# Designing a minibinder against a DinB family protein

The target is a DinB family protein from Flavobacteriaceae.

Target sequence: MDYLFTILIQNRKLLYAILRKTRTEDLFVIPDGFRNHLYWNIAHVVVTQQLITYGLSDLPLKVPPDWVKRYAKGTVPDNEAVPDSEITQLEELLLATIEQTREDFRNGIFKTYKAYTTSTGVRLGSLEEALAFNVYHEGLHLGAVLALKKAINA

Starting binder: GLKRELRATVAAILAEGEPLVSPEEADEFEALREAARARLASESTNPSLFYMDFQERLDEVQERQGGRPLPLKKVQPVFNLLYDAFVDYARRQ

Predicted structure:
């Protein structure tokens, strides 16, 4: 299990670097052929991790409640401006959520798990399976972020 | 001729923002919305568990429809109910 957290932390560091180093206006560009932007993909990673770990374990999420409405699967970016205070919060939560989940896992906080089948057909029947799937899912969205960066700079 | 056909193609592209919904699909989405309202009205419901069940059901509907995009106008009301439920749940914690 420790190795899955190692992978997740490294992926989050890459997303963190992109979030901090990208011009703010470029975070919210939706290039032709895309349905979302860099910021949505980065926030989506954080929200989904919370849903498939804490949510399916019948625990409260550790992100602001409105982020599920704005960034969960099935959402698209709206035209409301994202305040600098939220962007700062996302920067902090990128690493903090994985670190908190690692500590909670070690401390036995996750007691139950509601089985769930992902849109890709993968069945998650335990927290351990969710963590393994999350490695795949966050890598997928890192790939989307890299594709968006290329499209924006073209 | 060709001009008319080109105009029809452009009009179809511009109108393609929302998928067509059959009467049976419309009934299914209405049932999903009513089930959401009933279930989320319970203060014991963890909205994350409901959201994950709801998302699983949407994925099943989408697969039956060949993977085409779900109609946002039919799905958005459930997301609005979920947001209210998440805010209320967070306040109780």
């Amino acid at each position: 299990m420790d190795y899955l957290f190692t992978i997740l932390i490294q992926n989050r560091k890459l997303l963190y670097a992109i979030l901090r180093k990208t011009r703010t206006e470029d975070l919210f560009v939706i290039p032709d052929g895309f349905r979302n932007h860099l910021y949505w993909n980065i926030a989506h990673v954080v929200v989904t991790q919370q849903l498939i770990t804490y949510g399916l374990s019948d625990l409260p999420l550790k992100v602001p409640p409105d982020w599920v409405k704005r960034y969960a699967k099935g959402t698209v970016p709206d035209n409301e401006a994202v305040p600098d205070s939220e962007i700062t919060q996302l920067e902090e939560l990128l690493l903090a959520t994985i670190e908190q989940t690692r500590e909670d896992f070690r401390n036995g906080i996750f007691k139950t798990y509601k089985a769930y089948t992902t849109s890709t057909g993968v069945r998650l029947g335990s927290l351990e399976e969710a963590l393994a799937f999350n490695v795949y899912h966050e890598g997928l969205h890192l790939g989307a972020v890299l594709a968006l960066k290329k499209a924006i700079n073209a | 001729g060709l001009k008319r056909e080109l105009r029809a193609t452009v009009a179809a592209i511009l109108a393609e923002g929302e998928p067509l919904v059959s009467p049976e699909e419309a009934d299914e989405f209405e049932a999903l919305r009513e089930a959401a309202r009933a279930r989320l009205a319970s203060e014991s419901t963890n909205p994350s568990l409901f959201y994950m069940d709801f998302q699983e059901r949407l994925d099943e509907v989408q697969e039956r429809q060949g993977g085409r995009p779900l109609p946002l106008k039919k799905v958005q009301p459930v997301f609005n109910l979920l947001y209210d439920a998440f805010v209320d749940y967070a306040r109780r914690q």

Every structure and binding outcome here is a computed prediction, and none has been measured.

## Trial 1

Consider F79L with F86D, both in binder helix 4. F79 rests on the target's G74 and T75, and F86 on its L61, P65 and V68. Does the pair raise, lower or preserve binding?

It lowers predicted binding, and no reliable pose emerges. Aspartate plausibly suits that nonpolar patch poorly, though losing the ring at 79 may also matter. The starting design remains the parent, the best design so far.

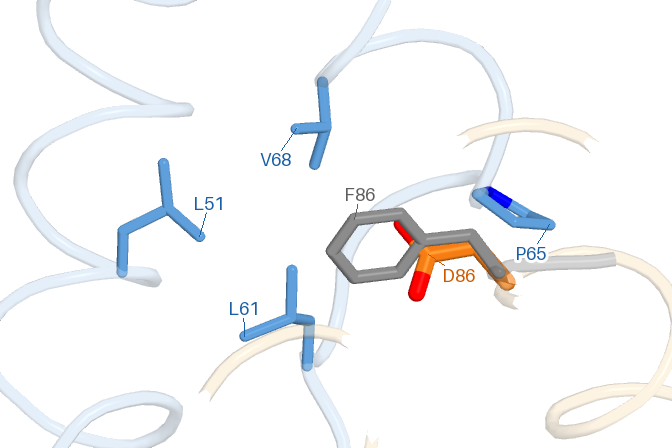
F86D beside target L61, P65 and V68, with the old side chain gray, the new one orange and target residues blue. Each close-up shows one of several predicted models, with close polar atoms joined by dashes; a bond that most other predictions lack is treated as absent in the text.

## Trial 2

In binder helix 3, E56 lies against target Y116 and hydrogen-bonds to the backbone of target T117. Would E56D disrupt binding?

Yes, predicted binding weakens and the placement becomes uncertain. Aspartate holds its charge closer to the backbone and favors helices less than glutamate does, and either could hurt here. The mutation is dropped.

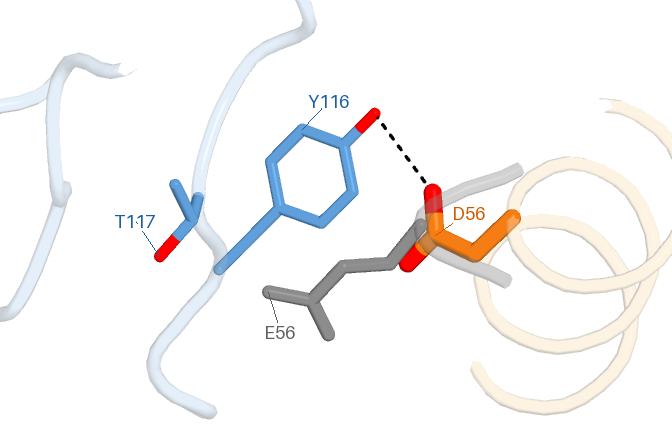
E56D with target Y116 and T117.

## Trial 3

Suppose Y83H and A90Q were present in binder helix 4, where Y83 covers target P65, D66 and K69, and A90 only grazes P65. Would the binder become poorer?

No, it is predicted to be better, and this design becomes the parent. H83 keeps the contacts with D66 and K69, while Q90 settles against P65. Glutamine's longer reach may help, but neither mutation is tested alone.

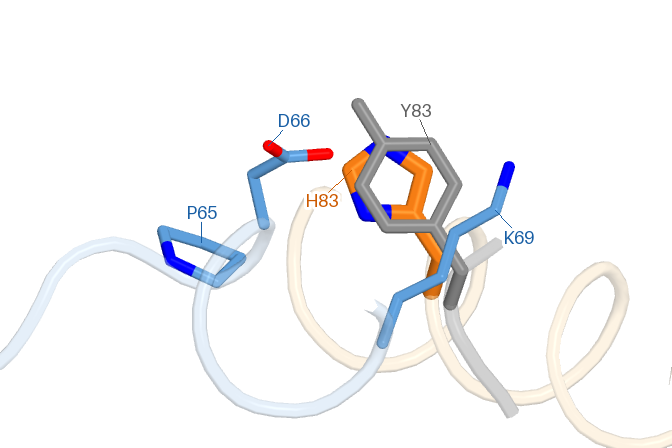
Y83H with target P65, D66 and K69.

## Trial 4

M52, in binder helix 3, nestles among target L51, L56 and Y116. True or false: M52I strengthens binding.

False; predicted binding gets much weaker, with no dependable pose, and the parent stays. Both residues are hydrophobic, so shape probably matters: flexible, unbranched methionine may fit where isoleucine, branched near the backbone, cannot.

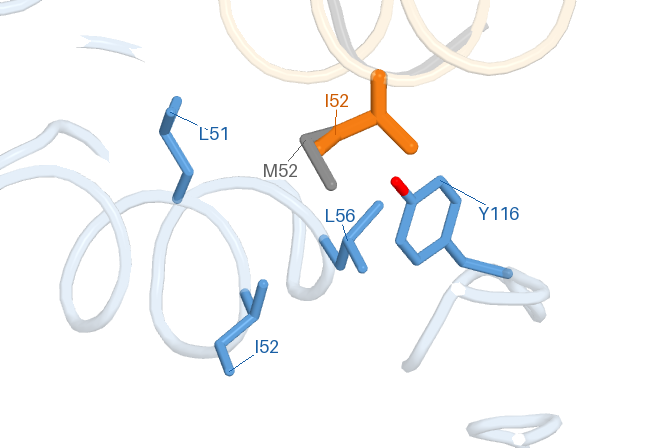
M52I among target L51, I52, L56 and Y116.

## Trial 5

Consider I13V with S48A. Binder I13, in helix 1, has no lasting contact with the target, while S48, in helix 3, sits against target G55. What happens to binding?

It is roughly preserved in the prediction, so the parent is unchanged. V13 stays off the interface, and A48 touches target G55 and L61. The serine hydroxyl seems dispensable, at least when another small side chain takes its place.

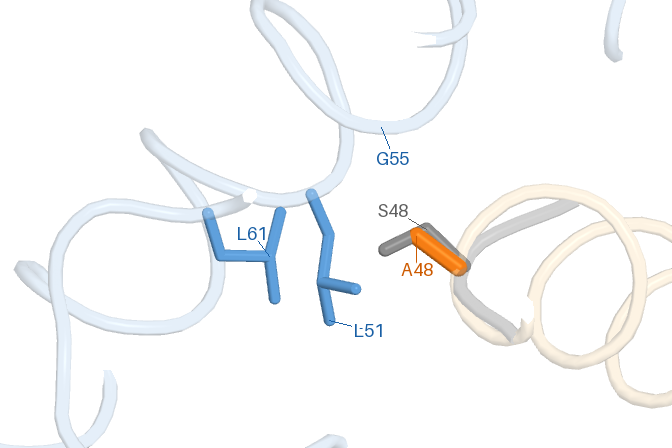
S48A near target L51, G55 and L61.

## Trial 6

Binder L14, in helix 1, makes no consistent target contact, whereas L49, in helix 3, leans on target L56, D58 and K114. Would L14M with L49W disrupt binding?

Yes, predicted binding is badly disrupted, no convincing pose is found, and both are discarded. Tryptophan may be too bulky for leucine's place, although L14M could also disturb the binder's own fold.

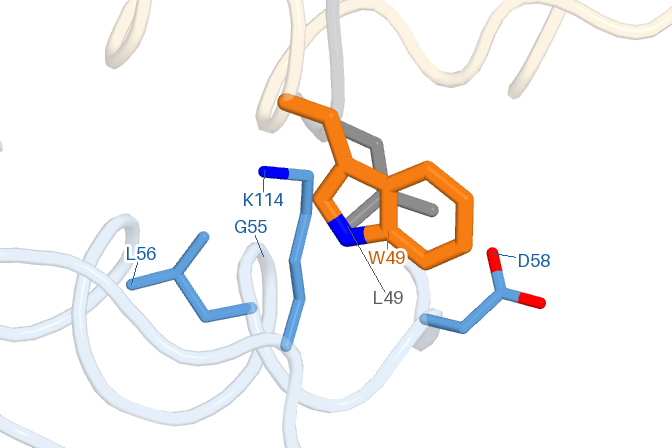
L49W near target G55, L56, D58 and K114.

## Trial 7

Suppose the binder carried L14E and Q55F. L14 lies off the interface, and Q55, in helix 3, rests against target K73. Would it be a poorer binder?

Yes, a far poorer one by prediction, with no trustworthy pose, so the parent stands. A charge at 14 might destabilize the fold, or a rigid ring at 55 might crowd the target's K73 loop. The trial cannot separate these possibilities.

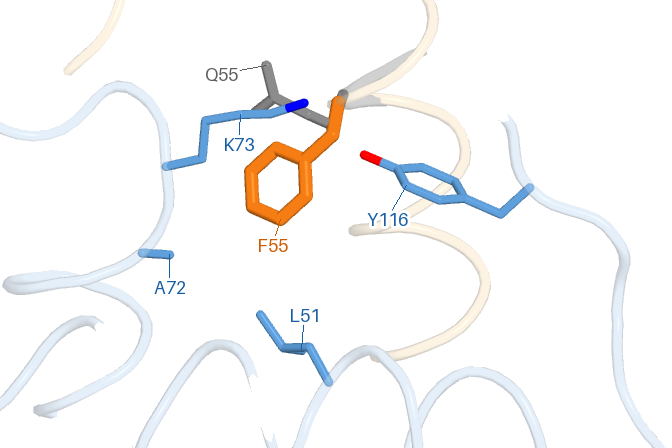
Q55F near target L51, A72, K73 and Y116.

## Trial 8

The parent's S48 meets target G55, and its F86 covers target L61, P65 and V68. True or false: S48A with F86R strengthens binding.

False; computed binding falls sharply and the pose is unresolved. Because S48A is tolerated in trial 5, F86R is the likelier cause. Like aspartate, arginine brings a charge to a nonpolar patch. Neither mutation is kept.

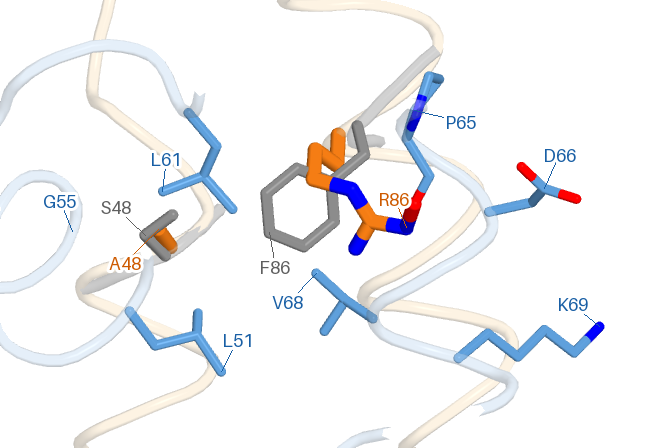
F86R and S48A with target G55, L61, P65 and V68.

## Trial 9

Consider M52N with E56I. Binder M52 contacts target L51, L56 and Y116, and binder E56 engages target Y116 and the T117 backbone. Does binding rise, fall or hold?

It is predicted to fall steeply, leaving no credible pose, and the parent is retained. Short, polar asparagine probably cannot replace methionine's hydrophobic packing. That agrees with trial 4, though E56I may share the blame.

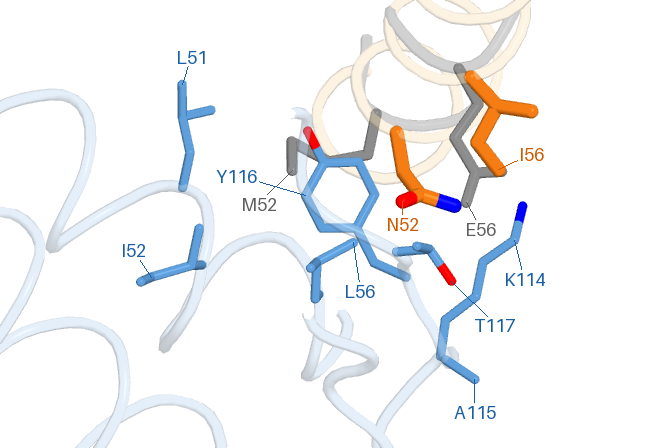
M52N and E56I near target L51, L56, Y116 and T117.

## Trial 10

N46, in the binder loop before helix 3, hydrogen-bonds to target D58. Would N46R disrupt binding?

Yes, severely in the model, which finds no secure placement. Arginine might seem a natural partner for aspartate, but this spot probably needs asparagine's short reach and hydrogen-bond geometry more than an opposite charge. N46 stays.

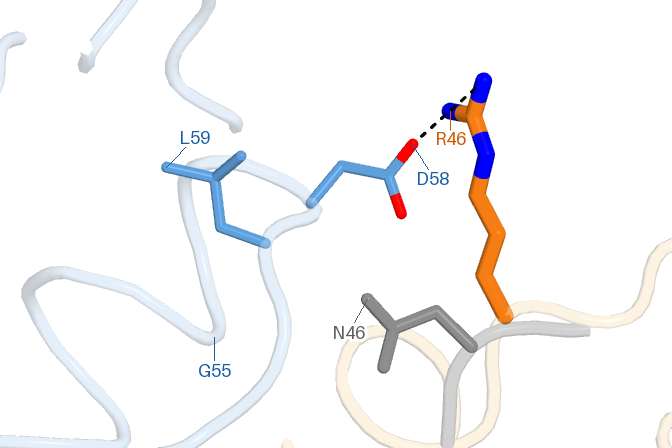
N46R beside target G55, D58 and L59.

## Trial 11

Suppose S48D and F86H were present, replacing the binder's serine against target G55 and its phenylalanine on target L61, P65 and V68. Would binding suffer?

Yes, it is expected to suffer greatly, and no clear pose remains. Aspartate may be hard to bury against G55, and histidine is more polar than phenylalanine. Every replacement of F86 so far fares poorly, but always alongside another mutation. The parent stays.

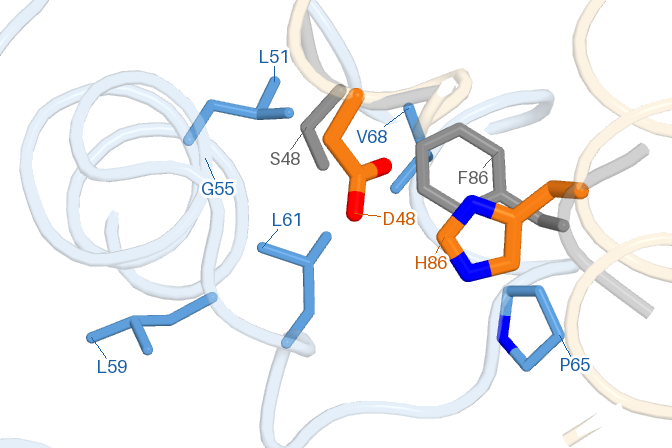
S48D and F86H near target G55, L61, P65 and V68.

## Trial 12

Binder L81 sits in helix 4 without any persistent target contact. True or false: L81R strengthens binding.

True, predicted binding improves greatly, and this design becomes the parent. R81 makes no lasting target contact either, but the interface changes elsewhere. Binder S44 gains a hydrogen bond to target D58, while N46 presses against D58 and bonds to the backbone of target L59. In helix 4, F79 loses target T75, H83 loses target D66, and N80 loses its hydrogen bond to target K69.

The effect is presumably indirect, perhaps through how the binder's helices settle. The contacts alone do not explain it.

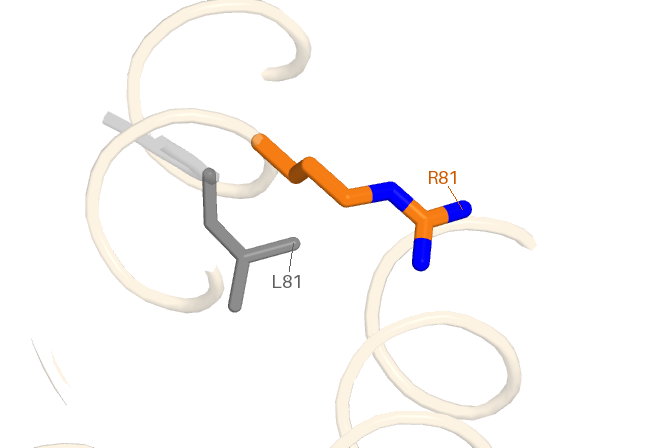
L81R, with no target residue close enough to be drawn.

## Trial 13

Consider L49A with D59E, both in binder helix 3. L49 contacts target L56, D58 and K114, and D59 forms a salt bridge with target K73. Is binding raised, lowered or preserved?

It is lowered substantially in the prediction, and the pair is rejected. E59 keeps the salt bridge, but A49 only brushes target L56 and K114. The binder shifts: S44 and N46 let go of target D58, which pairs with binder K3 instead, and N46 turns to target G55 and K114. Lost leucine packing is the likelier cause. Together with trial 6, this suggests that position 49 needs a medium-sized hydrophobic residue.

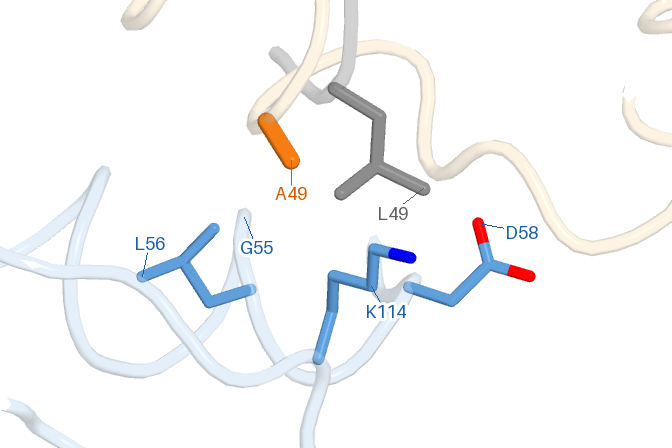
L49A near target G55, L56, D58 and K114.

## Trial 14

In the parent, D53 of helix 3 scarcely reaches target K114. Would D53E disrupt binding?

No, predicted binding looks undisturbed. The longer glutamate lies against K114, but this contact with a flexible loop lysine apparently adds little. The parent keeps D53.

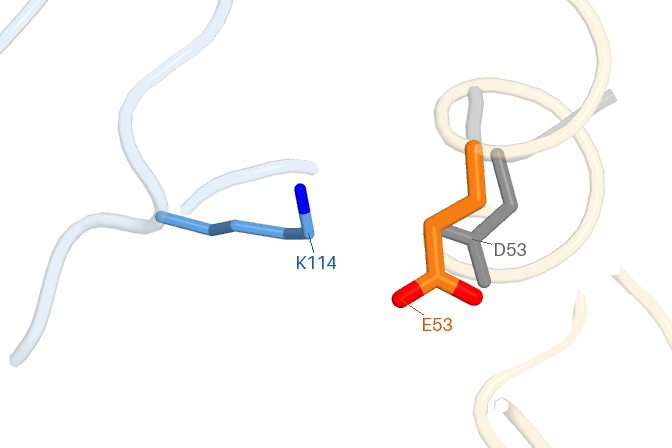
D53E beside target K114.

## Trial 15

Suppose E56A and H83Y were present. Binder E56 now rests on target Y116, and binder H83 on target P65 and V68. Would the design become a poorer binder?

No, the prediction makes it a better one, and both mutations are kept. A56 hardly touches Y116. The restored Y83 covers target P65, V68 and K69 and hydrogen-bonds to the P65 backbone. Binder D84 moves against target K69, though also near the like-charged D66, and N46 loses its packing against target D58.

Tyrosine's larger ring and hydroxyl may help, as may alanine's preference for helices, but their contributions cannot be separated. The result also cautions against crediting histidine in trial 3.

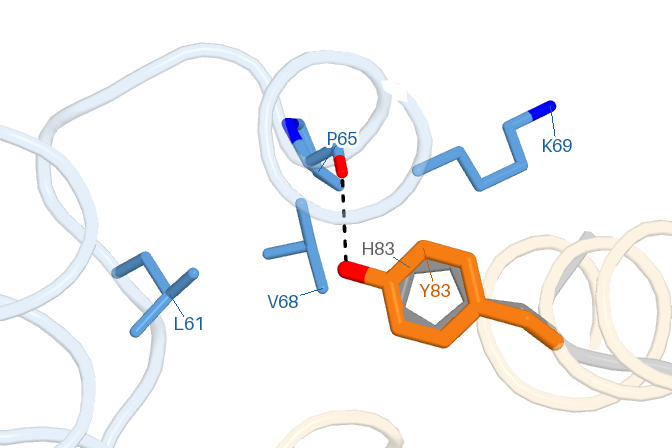
H83Y with target L61, P65, V68 and K69.

## What this target wants

The best design comes from trial 15 and differs from the start by E56A, L81R and A90Q. It is predicted to bind far better than the start, with a confidently modelled interface.

Final binder: GLKRELRATVAAILAEGEPLVSPEEADEFEALREAARARLASESTNPSLFYMDFQARLDEVQERQGGRPLPLKKVQPVFNRLYDAFVDYQRRQ

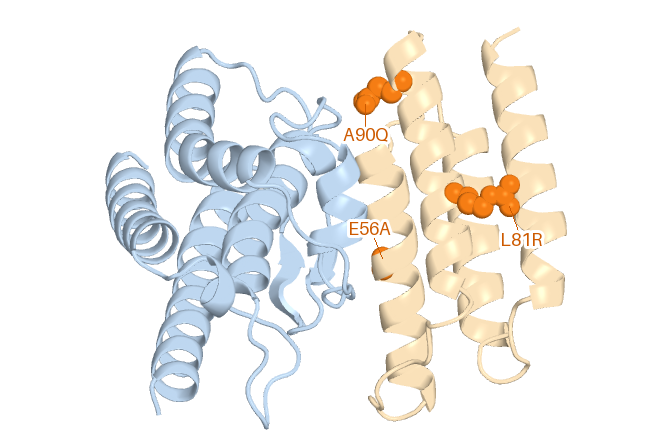
The final complex, with the target pale blue, the binder pale orange and side chains that differ from the start as orange spheres.

The predictions favor hydrophobic side chains of the right shape on binder helix 3: leucine at 49 against target L56, and methionine at 52 against target L56 and Y116. Binder Y51, never varied, covers target L51, V68 and A72. Position 48 appears to need a small residue opposite target G55, and position 56 can do without its glutamate.

Around this core, the models favor short polar residues, with binder S44 and N46 bonding to target D58 and binder D59 pairing with target K73. On helix 4, Y83 and V87 cover target P65, and D84 forms a salt bridge with target K69. Arginine is favored at 81, although it lies off the interface.

The predictions argue against isoleucine at 52, arginine at 46 and aspartate at 56. Paired mutations suggest, less firmly, avoiding very large or very small residues at 49 and polar or charged ones at 86, even though F86 is not among the final design's contacts.